The target is a DNA alkylation repair protein from Lactobacillaceae, possibly just one domain of it, and the binder is a 124-residue nanobody.

Target sequence: MPDLFLPVQPANQAAMVAYMRHQFKFLGVRAGERRQLTQPYLKTSQTLTSTELQDWLVFYYGQPFREYHYVAIDLALANVRRLTPSQYEWCRQQVTHNAWWDSVDSWRKLLATYIEQQQHCQNWGQHIYKHQIFGFGGLALSYSWAAGK

Starting design: QVQLVESGGGLVQAGGSLTLSCVASGRTSSTSRMGWFRQAPGKEREFVAAILLRGGGTNYADSVKGRFTISRDDAKNTVYLQMNSLKPEETAVYYCAATSNKEYDFEEDDVDYWGQGTQVTVSS

Predicted structure:
């Protein structure tokens, strides 16, 4: 499992908790420091297997402190180009978990980025063309996500 | 696109007050927060205050807490910065900023749209 641990910054906790209407606990780590500390882990995450990446996403999004939720979303976004369809579905399901105004928008940005990428792959999609030409026996198979393979 | 137009800057004596206004126009539906940054001569632009357009949550730089108040008039698409007890070191160009980011911090790198800026000069 990853070993990124964010520090506790007590001076900032109360204001950050109040800003989020007391929905979440915070370590108190401001965004600039969080992004700086997280950067090497985002880079390393791009070399993980899909299974290892998933383990990191689940671990951080399951933490009790909001800053780790942001880390999980940043990890997913840093790997958006290689998320599997099941990982995309997992991300889509997280929109309603730990949900508040900050995370919903961040997840929606990730989901939009993924879909936009798939549209580029679909524009080169010989797989979809072949399957449509040779006929699926009344059932539609979705190959739109596979056009990039 | 979103356009931001600041007004209300000017010359004021130390200890005095000013109210800055920022009117937003265009496609503002994706904007989540508005706020103010300032840049003093020879310094980097720094965060001053922000307000969440839905829910009204506010946050301030430590240097201005208790003296500055950010508020919004939804009907006019306008955000205000009330600046009281102004100090000479608060002389700067003040920029209105808008972002879709809703985290506590309003980072300069997250700003989607900037205003042109309004000069505030605090004389001693």
């Amino acid at each position: 499992m990853p070993d990124l641990f964010l520090p506790v910054q007590p001076a900032n906790q109360a204001a950050m908790v109040a800003y989020m209407r007391h929905q979440f606990k915070f370590l108190g780590v401001r965004a600039g420091e969080r992004r700086q500390l997280t950067q090497p882990y985002l880079k390393t995450s791009q070399t993980l297997t899909s299974t290892e990446l998933q383990d990191w996403l689940v671990f951080y999004y399951g933490q009790p402190f909001r800053e780790y939720h942001y880390v999980a979303i940043d990890l997913a976004l840093a790997n958006v180009r290689r998320l599997t369809p099941s990982q995309y579905e997992w991300c889509r399901q997280q929109v309603t978990h730990n949900a508040w105004w900050d995370s919903v928008d961040s997840w929606r940005k990730l989901l939009a980025t993924y879909i936009e990428q798939q549209q580029h792959c679909q524009n080169w999609g010989q797989h979809i063309y072949k399957h449509q030409i040779f006929g699926f026996g009344g059932l539609a198979l979705s190959y739109s996500w596979a056009a990039g393979k | 696109q979103v356009q931001l137009v600041e007004s209300g800057g000017g010359l004021v004596q130390a200890g005095g007050s000013l109210t800055l206004s920022c009117v937003a126009s265009g496609r503002t539906s994706s904007t989540s927060r508005m706020g103010w940054f300032r840049q003093a001569p020879g310094k980097e632009r720094e965060f001053v205050a922000a307000i969440l357009l839905r829910g009204g949550g506010t946050n301030y730089a430590d240097s201005v807490k208790g003296r500055f108040t950010i508020s919004r008039d939804d009907a006019k698409n306008t955000v205000y910065l009330q600046m009281n007890s102004l100090k000479p070191e608060e002389t700067a160009v003040y920029y209105c900023a808008a972002t879709s980011n809703k985290e506590y911090d309003f980072e300069e790198d997250d700003v989607d749209y900037w205003g042109q800026g309004t000069q505030v000069t605090v004389s001693s």

Residues are numbered sequentially along each chain, not by an antibody scheme. All structures and outcomes here are computed, so every statement about binding is a prediction, not a measurement.

The starting design sits on a largely helical surface, mostly through CDR3. Binder Tyr104 rests against target Ala15, Met16, Tyr19 and Arg30. Binder Glu103, Asp105 and Asp110 form salt bridges with target Arg34, Arg30 and Arg35, respectively. Binder Lys102 lies along target Trp101 and Asp102 and pairs with the target's own Asp105. From the other loops, binder Arg33 hydrogen-bonds to target Tyr19, and binder Leu52 touches target Trp101.

## Candidate 1

Would G55S + Y104K + D105T leave predicted binding unaffected?

Result: No, it drops sharply, and no reliable binding arrangement emerges. Binder Tyr104 loses the ring that lies against target Met16 and Tyr19, and binder Asp105 loses the charge that pairs with target Arg30. Binder Gly55, whose backbone hydrogen-bonds to target Arg21, also changes. The damage cannot be assigned to any one mutation here.

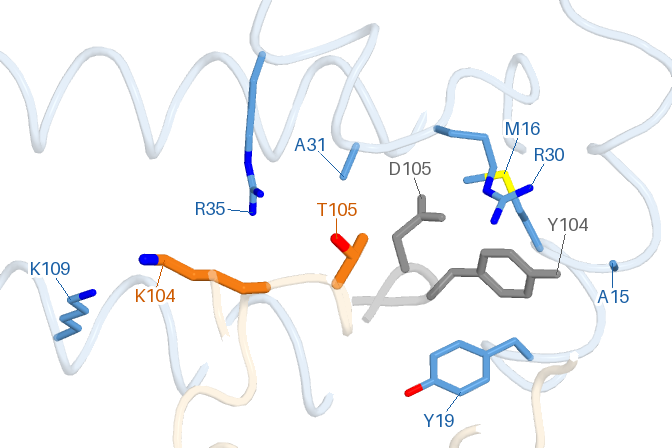
Y104K + D105T laid onto the earlier pose near target Met16, Tyr19, Arg30 and Ala31, with old side chains gray, new ones orange and target residues blue. Dashes in these pictures mark polar contacts in a single prediction; the description keeps to bonds found in a majority of the models.

## Candidate 2

Does G56R + E107G improve modelled recognition of the target?

Result: No, it worsens greatly, leaving the nanobody's placement uncertain. In the starting design, binder Gly56 has no steady contact and binder Glu107 only leans on target Ala31. That contact hardly explains so large a loss, though removing one glycine and adding another could alter both loops' shapes.

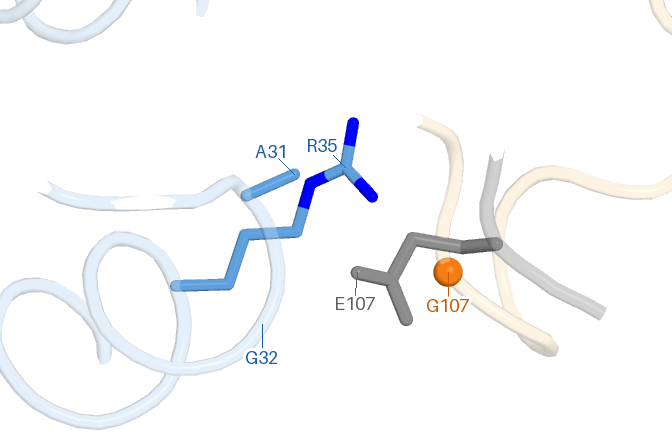
E107G near target Ala31, Gly32 and Arg35.

## Candidate 3

Does predicted binding rise after N101S + D105Y + D110G?

Result: No, it falls steeply, with no convincing complex. Binder Asn101 only grazes target Arg35, but the two binder aspartates form salt bridges with target Arg30 and Arg35. Neither tyrosine nor glycine carries a charge, so losing those pairings is a plausible cause.

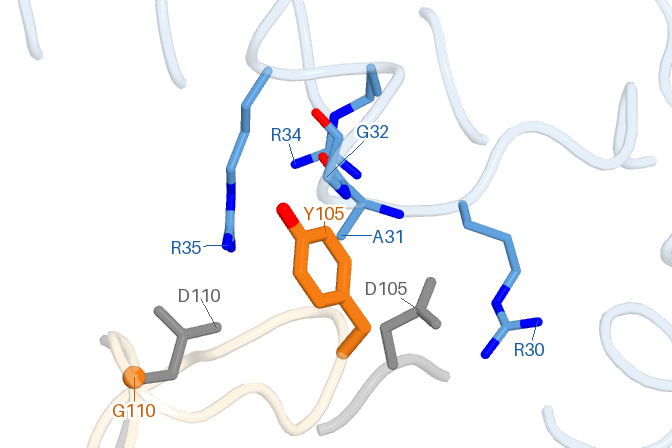
D105Y + D110G laid onto the earlier pose near target Arg30, Ala31, Arg34 and Arg35.

## Candidate 4

Is it true that L52M leaves computed binding unaffected?

Result: Yes, essentially. In CDR2, binder Leu52 touches target Trp101, whereas methionine reaches target Tyr19 instead. Trading one aromatic neighbour for another appears to be an even exchange. The mutation is not kept.

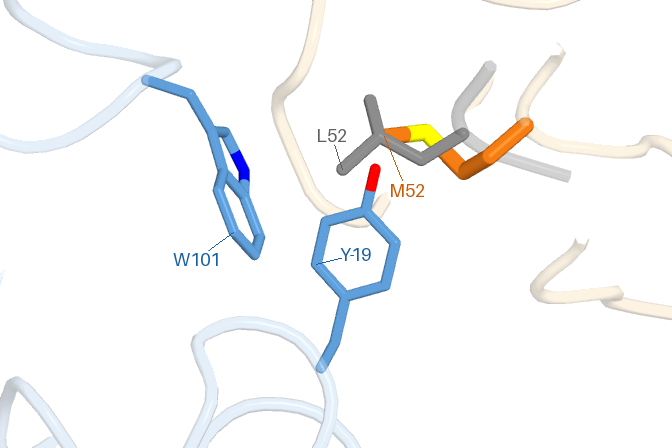
L52M beside target Tyr19 and Trp101.

## Candidate 5

Does D105T alone confer better predicted recognition?

Result: No, it becomes far worse, and the model finds no dependable fit. Binder Asp105 rests on target Arg30 and Ala31, forming a salt bridge with the first and a hydrogen bond to the backbone of the second. Threonine can hydrogen-bond, but it is neutral and branched, and probably cannot do both jobs. This mutation by itself could account for the outcome of candidate 1.

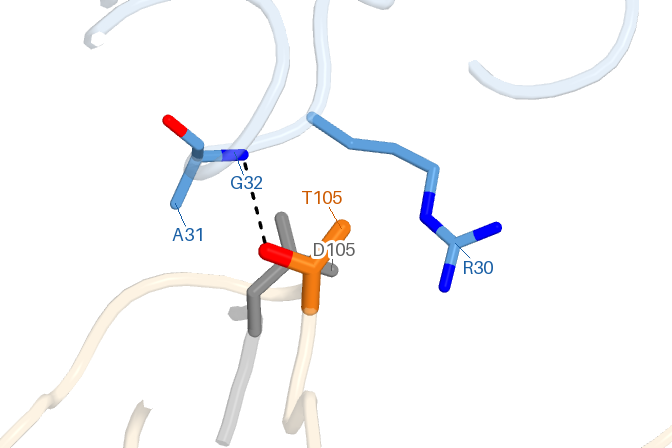
D105T near target Arg30, Ala31 and Gly32.

## Candidate 6

Is binding expected to rise with R33I + Y104V + D110W?

Result: No, it is expected to fall a long way, and no trustworthy placement remains. Isoleucine cannot supply binder Arg33's hydrogen bond to target Tyr19. Valine is much smaller than binder Tyr104, and tryptophan lacks the charge that pairs binder Asp110 with target Arg35. Any of these losses could contribute.

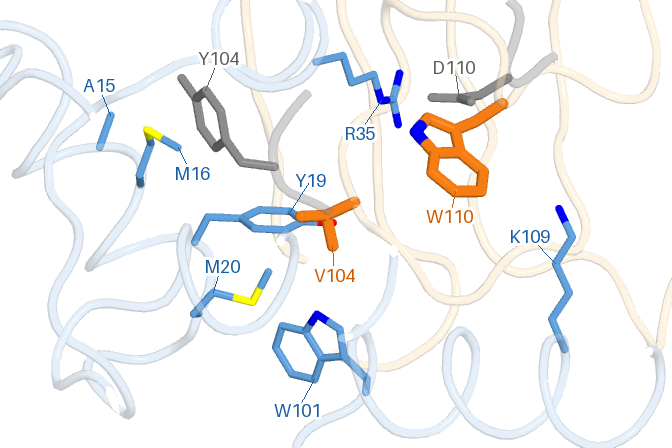
Y104V + D110W laid onto the earlier pose near target Met16, Tyr19 and Arg35.

## Candidate 7

Would G56A + Y104R leave modelled binding as it is?

Result: No, it drops heavily, with no well-defined complex. Arginine at binder position 104 puts a positive charge where tyrosine lies against target Met16, Tyr19 and the positive Arg30, which looks a poor match. Binder Gly56 has no steady contact to lose, but its replacement could still affect the loop.

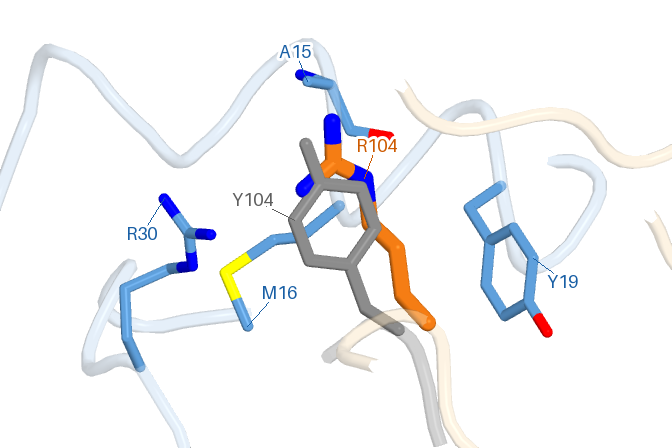
Y104R laid onto the earlier pose near target Ala15, Met16, Tyr19 and Arg30.

## Candidate 8

Does S100R + Y104H improve predicted recognition?

Result: No, it worsens greatly, and the docking becomes unreliable. Histidine keeps a ring at binder position 104, but one smaller and more polar than tyrosine's. Binder Ser100 only brushes target Asp105, and arginine adds considerable bulk there. Either change could be responsible.

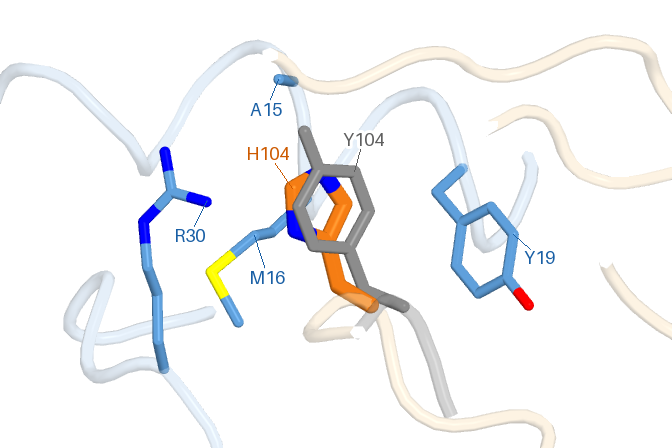
Y104H near target Ala15, Met16, Tyr19 and Arg30.

## Candidate 9

Does computed binding rise after G55R + G57V?

Result: Yes, it rises. The backbone hydrogen bond from binder position 55 to target Arg21 goes, and the new arginine lies against target Trp101. Binder Gly57 only skims target Tyr19 and Arg21, whereas valine settles against target Tyr19 and Trp101. Giving CDR2 side chains that cover these rings probably helps, although the two contributions are not separated. Both mutations are carried forward in the best design so far.

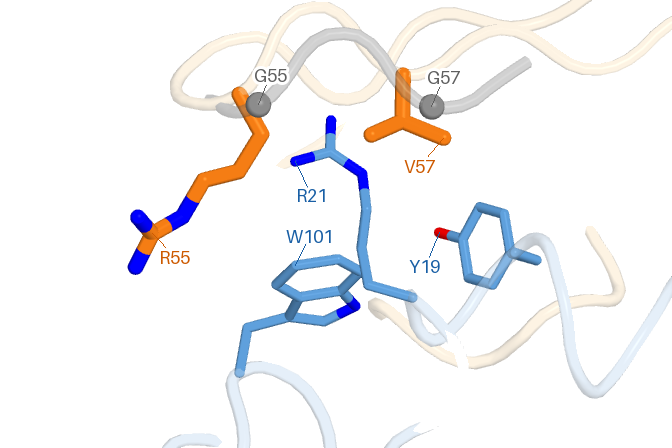
G55R + G57V near target Tyr19, Arg21 and Trp101.

## Candidate 10

Is predicted binding unaffected by K102S + E107D + D112E?

Result: No, it rises, and the nanobody shifts on the target. Binder Ser102 gives up lysine's salt bridge to target Asp105 but hydrogen-bonds to that residue and to the backbone of target Trp101 and Asp102. Its own backbone bond to target Tyr19 remains.

Binder position 107 trades contact with target Ala31 for a salt bridge to target Arg35. Binder position 112, previously without a steady contact, pairs with target Lys109, and binder Ser32 gains a hydrogen bond to target Asp105. The richer polar network may explain the gain, and all three mutations join the best design so far.

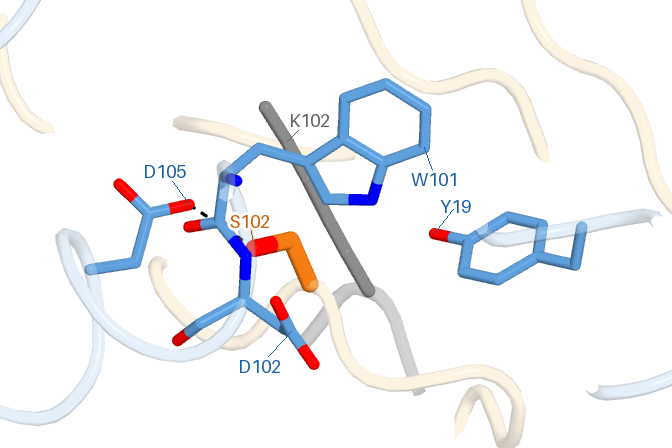
K102S near target Tyr19, Trp101, Asp102 and Asp105.

## Candidate 11

Does L52I + N59A confer improved recognition in the model?

Result: No, modelled recognition is far worse. Binder Ile52 keeps leucine's contact with target Trp101 and adds target Tyr19, while alanine at binder position 59 nearly loses the contact asparagine makes with that tyrosine. The backbones of binder Ser102 and Glu103 both lose their hydrogen bonds to target Tyr19. Disturbing this ring's surroundings seems to outweigh the added packing, which includes binder Ser32 against target Asp105.

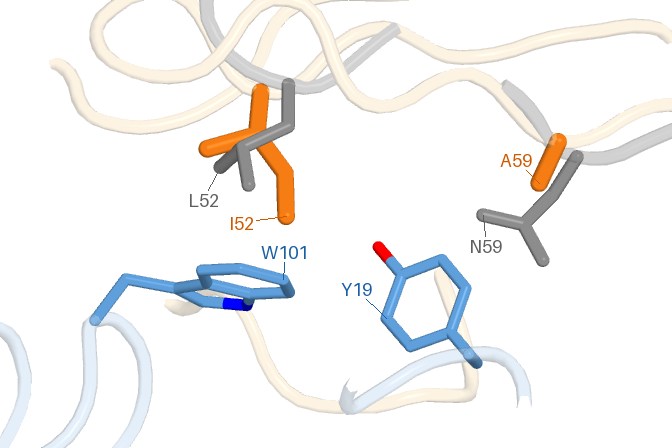
L52I + N59A beside target Tyr19 and Trp101.

## Candidate 12

Does predicted binding rise after R33I + E103D?

Result: No, it falls sharply, and no credible complex forms. In the best design so far, binder Arg33 only grazes target Tyr19. Binder Glu103 does more, pairing with target Arg34, resting on target Tyr70 and bonding to target Tyr19 through its backbone. Aspartate keeps the charge but is one carbon shorter, so reach may matter. R33I could also be the cause, since neither mutation is tested alone.

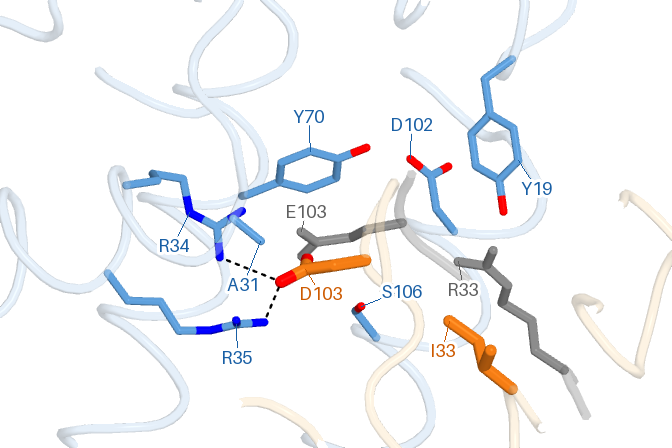
R33I + E103D near target Tyr19, Arg34 and Tyr70.

## Candidate 13

Would Y104L leave expected binding unchanged?

Result: No, it drops a great deal. Binder Leu104 still touches target Met16 and Tyr19 but misses target Ala15 and Arg30. Nearby, binder Glu103 loses its backbone bond to target Tyr19, and binder Asp105 stops packing against target Ala31. Binder Asp107 exchanges its salt bridge with target Arg35 for a hydrogen bond to the backbone of target Gly32. Hydrophobicity alone appears insufficient: tyrosine's long, flat side chain probably fills the site and positions its neighbours.

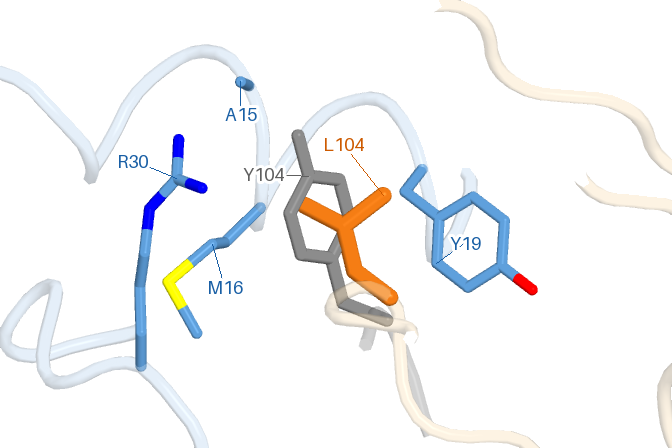
Y104L near target Ala15, Met16, Tyr19 and Arg30.

## Candidate 14

Does N101S improve computed recognition?

Result: Yes, it improves. Binder Asn101 only brushes target Arg35, and serine has no steady contact, so the benefit is probably indirect. The nanobody shifts: binder Arg54 gains a salt bridge to target Asp105, binder Ser32 packs against that aspartate, and binder Arg33 regains its hydrogen bond to target Tyr19.

In exchange, binder Val57's packing and binder Glu103's backbone bond to target Tyr19 are lost, as is binder Asp107's salt bridge to target Arg35. The mutation is carried forward. Its benefit here suggests that the aspartate replacements were the trouble in candidate 3, though the background differs.

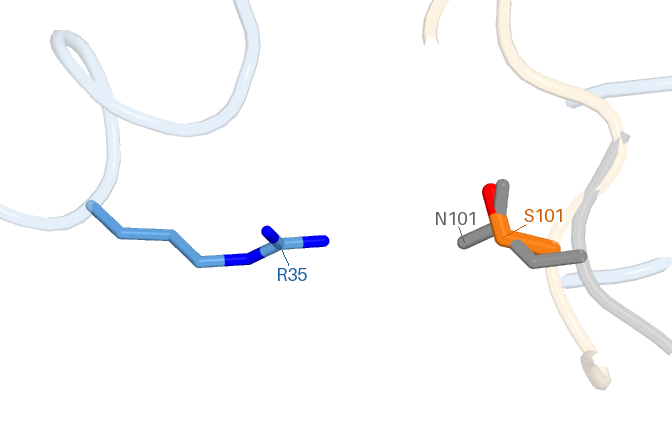
N101S near target Arg35.

## Candidate 15

Is binding predicted to rise with T31L + L52I + R54K?

Result: No, it is predicted to fall. Binder position 31 has no steady contact either way, and binder Ile52 touches target Trp101 as leucine does. Binder Arg54 pairs with target Asp105 and lies against target Arg108 despite their like charges. Lysine loses both contacts yet stays close to that positive charge, a plausible reason for the decline.

Binder Arg55 also loses contact with target Trp145, and binder Ser100 its packing against target Lys109, while binder Asn59 gains contact with target Tyr19. None of these mutations is kept.

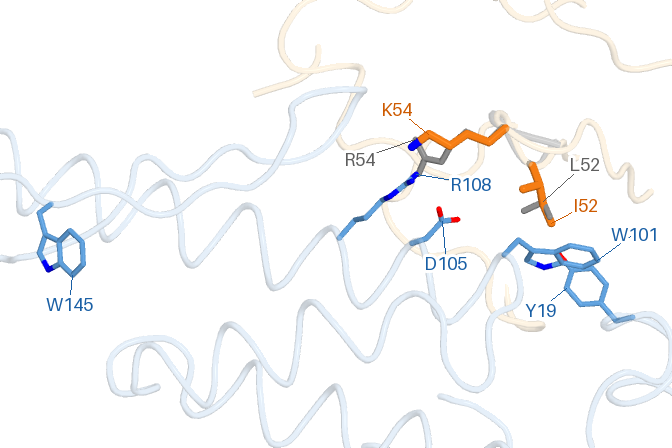
L52I + R54K near target Trp101, Asp105, Arg108 and Trp145.

## The final design

Candidate 14 is the best overall, carrying G55R + G57V + N101S + K102S + E107D + D112E. Its predicted binding is far better than the starting design's, and its interface is modelled with confidence.

Final sequence: QVQLVESGGGLVQAGGSLTLSCVASGRTSSTSRMGWFRQAPGKEREFVAAILLRRGVTNYADSVKGRFTISRDDAKNTVYLQMNSLKPEETAVYYCAATSSSEYDFDEDDVEYWGQGTQVTVSS

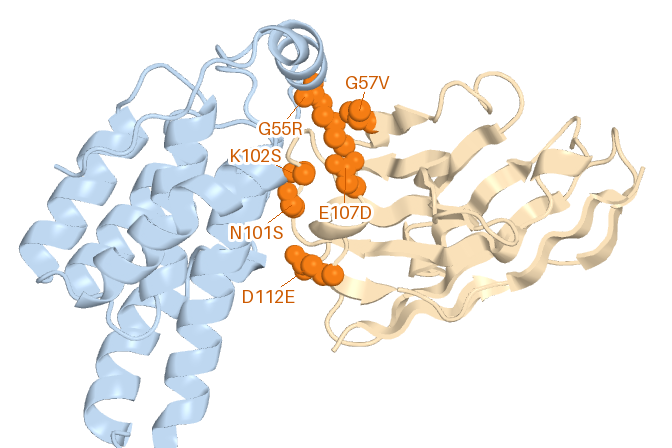
The whole final complex, with the target pale blue, the binder pale orange and the side chains that differ from the start as orange spheres.

## What this target wants

The predictions favor a CDR3 built around binder Tyr104, which spans target Ala15, Met16, Tyr19 and Arg30, and binder Asp105, which engages target Arg30 and Ala31. Single mutations support both most directly. Further acidic side chains suit the neighbouring arginines: in the final model, binder Glu103, Asp107 and Asp110 pair with target Arg34, Arg30 and Arg35, respectively.

Small serines are favored at binder positions 101 and 102, the latter hydrogen-bonding around target Trp101 and Asp105. In CDR2, binder Leu52, Arg55 and Val57 cover target Trp101, and methionine was tolerated at position 52 in the starting design. Binder Arg54 meets target Asp105, while in CDR1, binder Arg33 bonds to target Tyr19 and binder Arg27 pairs with target Glu116.

The predictions argue against replacing binder Tyr104, neutralizing binder Asp105 or broadly disturbing the contacts around target Tyr19. Replacing binder Gly56 or Asp110, or introducing R33I, L52I, R54K or E103D, also accompanies weaker predicted binding, but only in combination with other mutations, so those warnings are less certain.